# Side-chain substitutions in a minibinder against Eaa protein

The target is Eaa protein, possibly a single domain of it: MDVKEKILQVMRSRAALQDKALGGEYPFRMATWNLRLAMEKEFPDEEWRSADLRKILMELAKDGAVSKDTYASRIGQAVWRLEVR

The starting binder is: NPEAAAKAEEDSPEAKEEEIEYLLDILRKASPEMGTQLLSFYEKNGRDPEKAAEFYDELLEAAQ

In silico complex, binder last:
């Protein structure tokens, strides 16, 4: 499984948990630092760094799979919305 | 300037705390009980955002 697929699998899994628990009323979003923690949990034998994830998330955004949440990212953090579930 | 380079700001304590406040907000709206559980855990653990984010995931999993 390539790195883009791993990231999307983790984000989709967390989005599904959120929808099931909270009723689907809230867009799913995830800060890069929190995604790193989730990737470390799901793929513990691999090294995950926020800088590397940010670069890949930018590529996924170019592909249309995610988008940067402009408001949540205003204070210098990057927060990503999942566009394709 | 604390608002410098986005990479440095992604790991700032202020940014992480803001994300936890967002998670608290959506939990409270959906389930006051789950919101209380996350807030209690967060405060009990020194307001550590990484521990709070992990506990948030546990709460969602337990709600299945």
């Amino acid at each position: 499984m390539d790195v883009k697929e791993k990231i999307l699998q983790v984000m989709r899994s967390r989005a599904a948990l959120q929808d099931k628990a909270l009723g689907g009323e809230y867009p799913f979003r995830m800060a890069t630092w929190n995604l790193r923690l989730a990737m470390e949990k799901e793929f513990p034998d691999e090294e995950w760094r926020s800088a590397d994830l940010r670069k890949i998330l930018m590529e996924l955004a170019k592909d249309g799979a995610v988008s940067k949440d402009t408001y949540a990212s205003r204070i210098g953090q990057a927060v990503w919305r999942l566009e394709v579930r | 300037n604390p608002e410098a380079a986005a990479k440095a700001e992604e790991d700032s304590p202020e940014a992480k705390e803001e994300e936890i406040e967002y998670l608290l907000d959506i939990l409270r709206k959906a389930s006051p009980e789950m919101g209380t559980q996350l807030l209690s855990f967060y405060e009990k653990n020194g307001r550590d955002p990484e521990k709070a984010a992990e506990f948030y995931d546990e709460l969602l999993e337990a709600a299945q």

All structures and binding effects here are computed estimates that would need confirming by experiment.

## Helices 1 and 2

The first trial is E9→S, and with it the binder is predicted to grip the target about the same. Glutamate and serine at this helix 1 position both just graze target G76, so there seems little to lose. The starting design remains the running best.

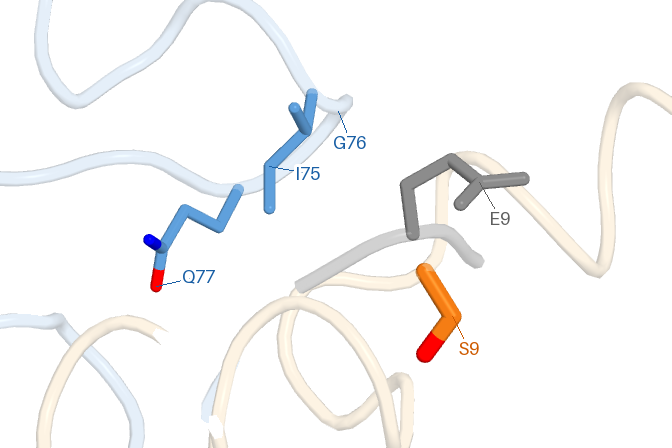
E9→S near target I75, G76 and Q77, with the old side chain gray, the new one orange and target residues blue. Dashes in these pictures mark polar contacts in a single prediction; the description keeps to bonds found in a majority of the models.

For A15→Y/I20→W, the predicted direction of binding is downward. On helix 2, binder A15 rests against target I75 and Q77, whereas tyrosine meets target W33 and Q77 and hydrogen-bonds to the backbone of A78. Binder I20 brushes target W33, but tryptophan finds no lasting partner. The added bulk may fit poorly, though neither substitution can be singled out. Both are dropped.

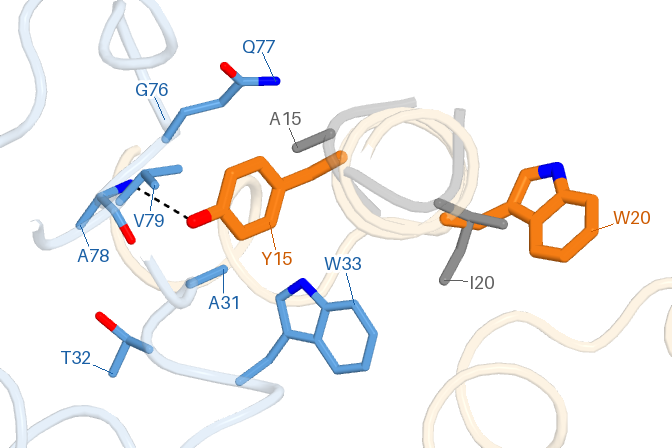
A15→Y/I20→W near target W33, Q77 and A78.

If E9→G is applied, binding is expected to stay flat. Glycine only skims target G76 and Q77, and a new contact between binder E10 and target T32 brings no clear benefit. The running best stands.

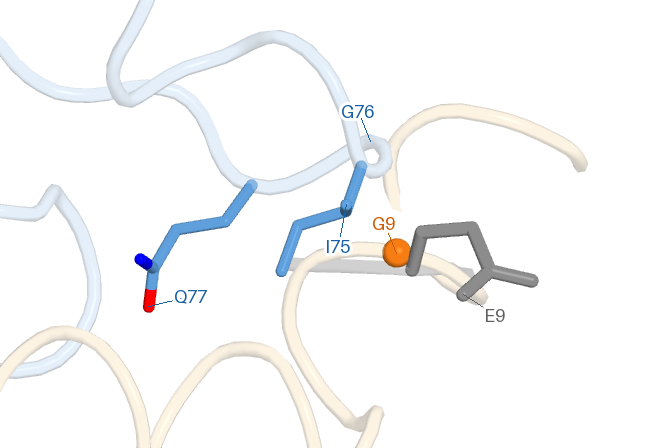
E9→G beside target I75, G76 and Q77.

With K7→L, the modelled grip is about the same. The lysine has no steady partner, while leucine lies against target R54 and hydrogen-bonds to it through its backbone. Elsewhere, binder A15 leaves target I75 and binder E18 loses its salt bridge to target R74. Gains and losses may cancel, and the binder keeps K7.

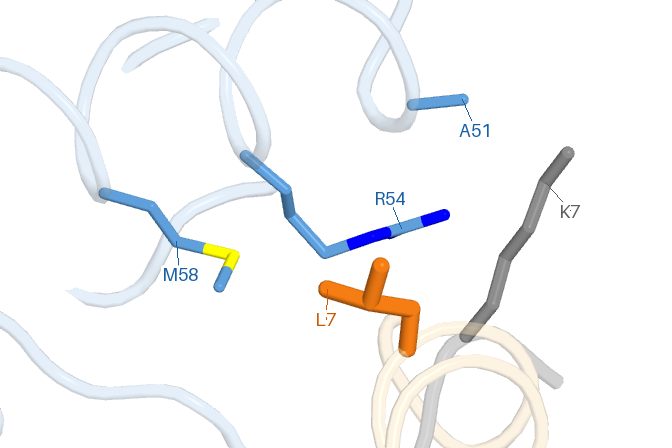
K7→L near target A51, R54 and M58.

For E10→D, predicted binding moves sharply upward. Binder E10 only brushes target W33, S50 and R54, but aspartate settles against target T32 and forms a salt bridge with R54. Its neighbour, binder D11, gains a salt bridge to target R36 and a hydrogen bond to target S50. The backbone of binder A15 also bonds to target W33, while contacts with target R74 and I75 fall away.

Aspartate carries the same charge as glutamate on a side chain one carbon shorter, so the likely explanation is geometric: the shorter acid may let this stretch of helix 1 seat against the target's arginines. This design becomes the running best.

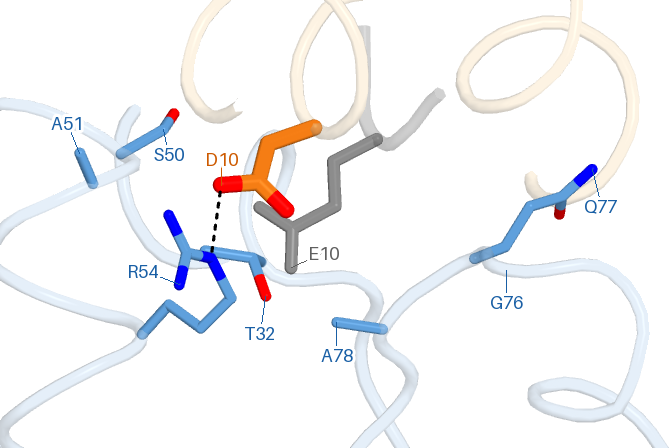
E10→D among target T32, S50 and R54.

If D11→T/E19→K is applied to that design, binding is expected to go down. Threonine loses the links to target R36 and S50. Binder E19 hydrogen-bonds to target N34 and the backbone of target A31, whereas lysine lies against target W33 and Q77, with a backbone hydrogen bond to the latter. The binder shifts, and its D10 separates from target T32 and R54. Removing acids from an arginine-rich interface is a plausible cause, but the trial cannot divide the blame. Neither substitution is kept.

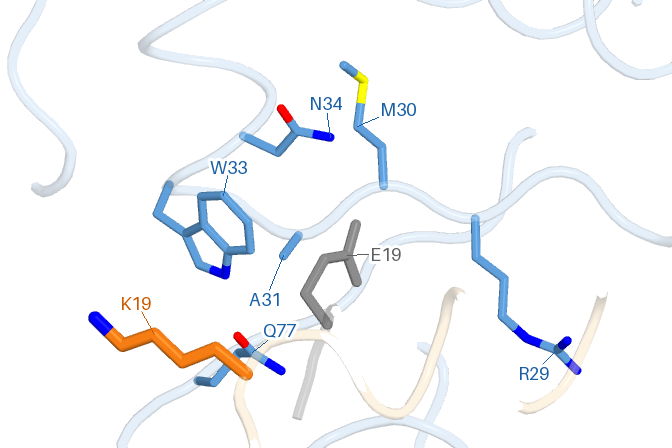
E19→K near target A31, W33, N34 and Q77.

## The surface around target L17 and L22

With E61→A, the binder is predicted to hold about as well as the running best. On helix 4, binder E61 leans on target L17, which alanine hardly reaches. That contact appears dispensable, but with no gain the substitution is set aside.

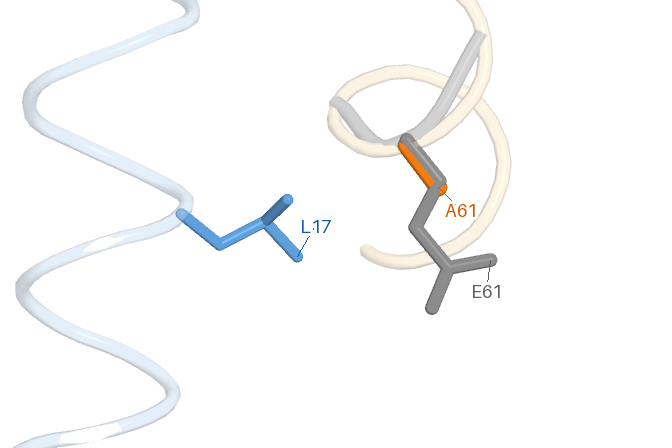
E61→A beside target L17.

For I26→V, computed binding shows no clear movement. Binder I26 touches target L22 and Y26, and the smaller valine holds on to only the tyrosine. A modest loss of hydrophobic contact seems tolerable here, and the running best is unchanged.

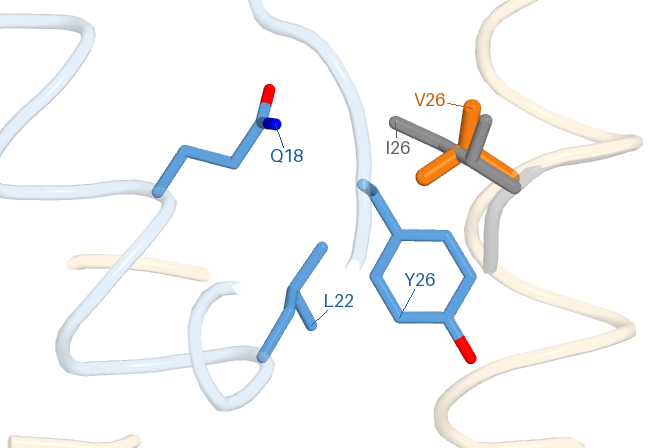
I26→V near target Q18, L22 and Y26.

If E61→K is applied, predicted binding stays flat. Lysine preserves the contact with target L17 but puts a positive charge near target K41. Since both removing and reversing the charge have little effect, binder position 61 probably contributes little. It stays as glutamate.

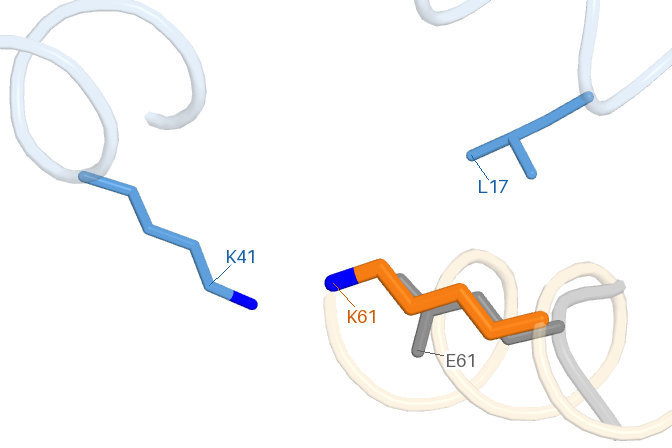
E61→K with target L17 and K41.

## Along helix 2 and its neighbours

With E9→G/A15→I, the modelled grip is much the same. Glycine again skims the target loop at G76 and Q77. Isoleucine keeps the alanine's contact with target Q77 but loses its backbone hydrogen bond to target W33. Binder E18, E19 and E61 gain salt bridges to target R74, R29 and K41 respectively, while helix 4 sheds contacts with target L17, A21 and L22. Extra salt bridges need not make a better design, and the pair is not carried forward.

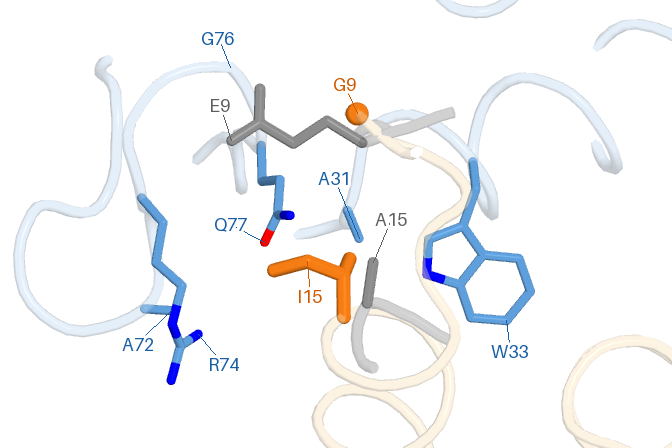
E9→G/A15→I near target W33, G76 and Q77.

For L27→I, predicted binding heads downward. Binder L27 sits against target L22, which isoleucine scarcely reaches. Binder A30 also loses target Y26, and binder E19 trades its hydrogen bond with target N34 for a salt bridge with target R29. Leucine and isoleucine are the same size, but isoleucine branches nearer the backbone, which may suit both this helix and this contact less well. Leucine stays.

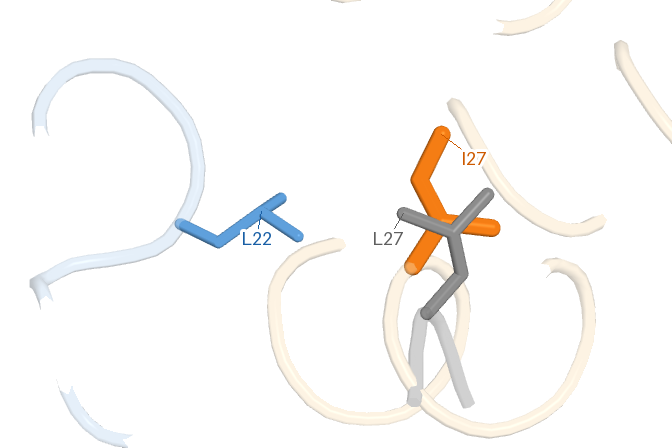
L27→I beside target L22.

If E18→S/Y22→P is applied, binding is expected to stay level. Binder E18 only grazes target I75 and Q77, whereas serine hydrogen-bonds to Q77. Proline gives up the tyrosine's contact with target R29. Binder E19 moves its hydrogen bonding from target A31 and N34 to Q77, and binder I26 and A30 pick up target Q18 and A21 as binder L27 leaves target L22. Proline usually disturbs a helix, so the new contacts may be compensating. The running best stands.

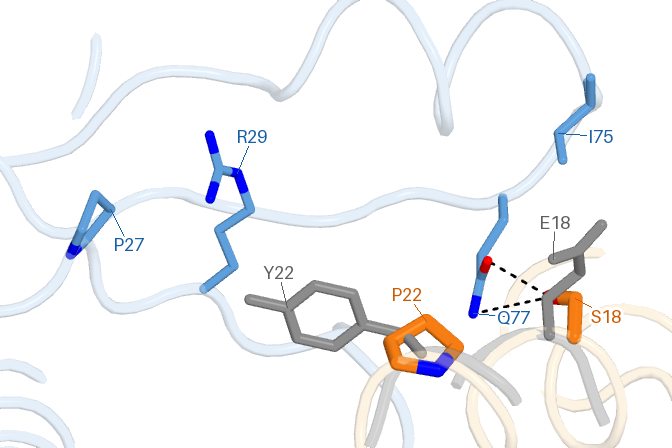
E18→S/Y22→P near target R29, I75 and Q77.

With A6→Q, the binder's predicted hold is about the same. Glutamine reaches from helix 1 to lie against target R54, which alanine only brushes, and binder E61 gains a salt bridge to target K41. These additions appear to count for little, and the substitution is not kept.

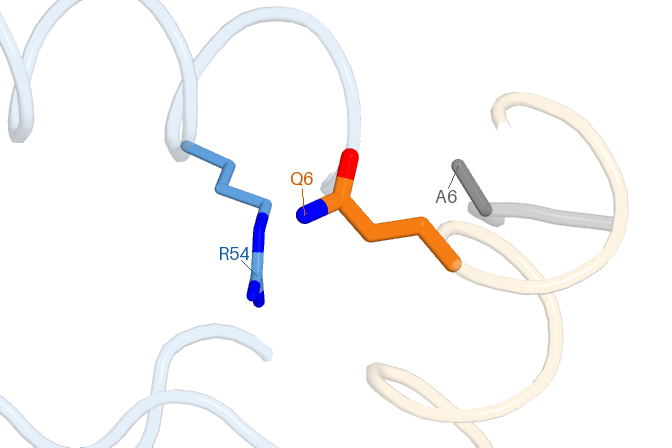
A6→Q beside target R54.

For Y22→D, the computed direction of binding is downward. Binder Y22 rests on target R29, but aspartate makes no lasting contact despite its complementary charge. Binder A15 also loses its backbone hydrogen bond to target W33. Losing the ring may matter, yet proline here is tolerated alongside E18→S, so the contacts do not fully explain the result. Tyrosine stays.

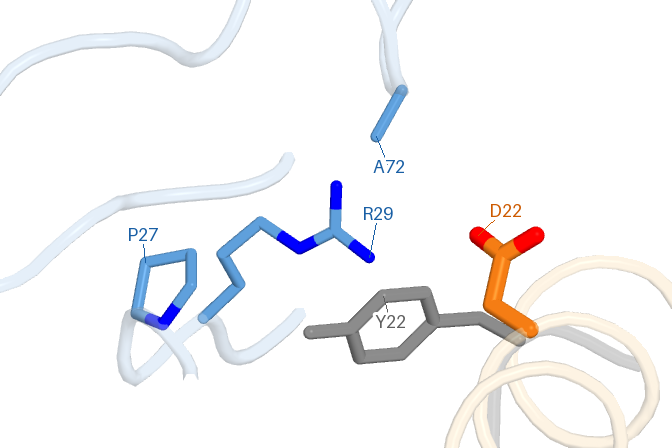
Y22→D near target P27, R29 and A72.

If E18→S/I26→L is applied, predicted binding goes up. Serine sits against target Q77, which the glutamate only grazes, and leucine meets target L22 and Y26 just as isoleucine does. Binder E19 gains a salt bridge to target R29 and binder Q64 a hydrogen bond to the backbone of target L17, while binder L60 leaves target A21. Leucine generally suits helices better than isoleucine and may help helix 2 settle, but neither substitution is tested alone. The pair joins E10→D in the new running best.

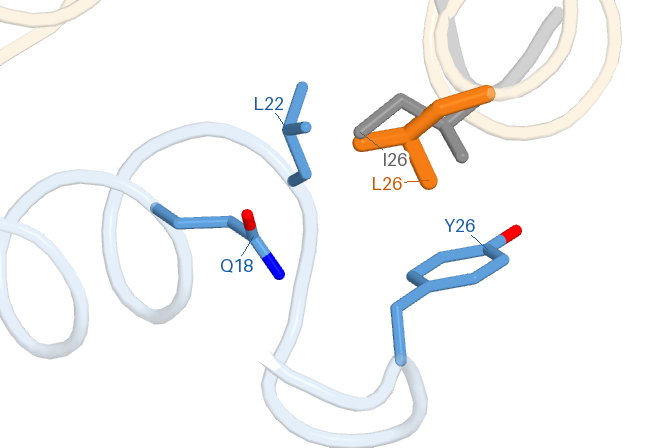
I26→L near target Q18, L22 and Y26.

With E19→Q/Q64→G, this binder is predicted to grip the target worse. Glutamine at position 19 keeps the contacts with target A31 and W33 but loses the salt bridge to target R29 and the hydrogen bond to target N34. At the binder's C-terminus, glycine gives up packing against target L17 and K20 and the bond to the L17 backbone, making only a backbone hydrogen bond to K20. Either set of losses could be responsible, and both substitutions are dropped.

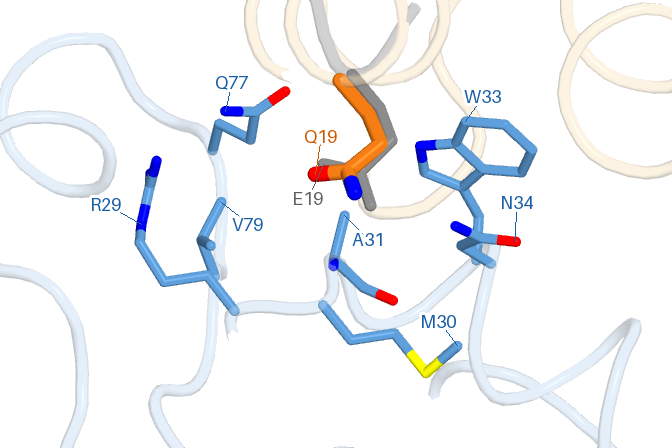
E19→Q among target R29, A31, W33 and N34.

## The interface as a whole

The best design overall carries E10→D/E18→S/I26→L and is predicted to bind far better than the start, with a confidently modelled interface.

Its sequence is: NPEAAAKAEDDSPEAKESEIEYLLDLLRKASPEMGTQLLSFYEKNGRDPEKAAEFYDELLEAAQ

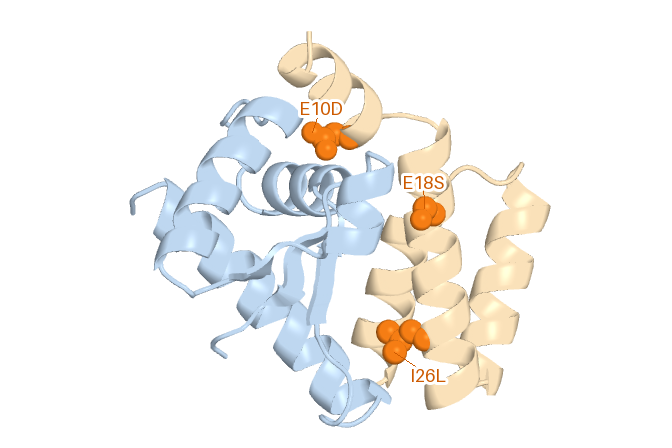
The whole final complex, with the target pale blue, the binder pale orange and the side chains changed by E10→D/E18→S/I26→L as orange spheres.

Above all, the predictions favor a short acid at binder position 10, against target T32 and R54, with binder D11 beside it engaging target R36 and S50. On helix 2 they favor glutamate at position 19, facing target R29, A31, W33 and N34, although the evidence for positions 11 and 19 comes only from paired substitutions.

The hydrophobic patch at target L22 and Y26 is best served by leucines at binder positions 26 and 27, with serine at 18 accompanying the first. Binder Y22 covers target R29, and binder L60 and Q64 extend the interface over target L17. Binder positions 6, 7, 9 and 61 appear indifferent to the substitutions tried.

The predictions argue against isoleucine at binder position 27, aspartate at 22, large aromatics at 15 and 20 together, and giving up the acid at 19 along with either the acid at 11 or the glutamine at 64.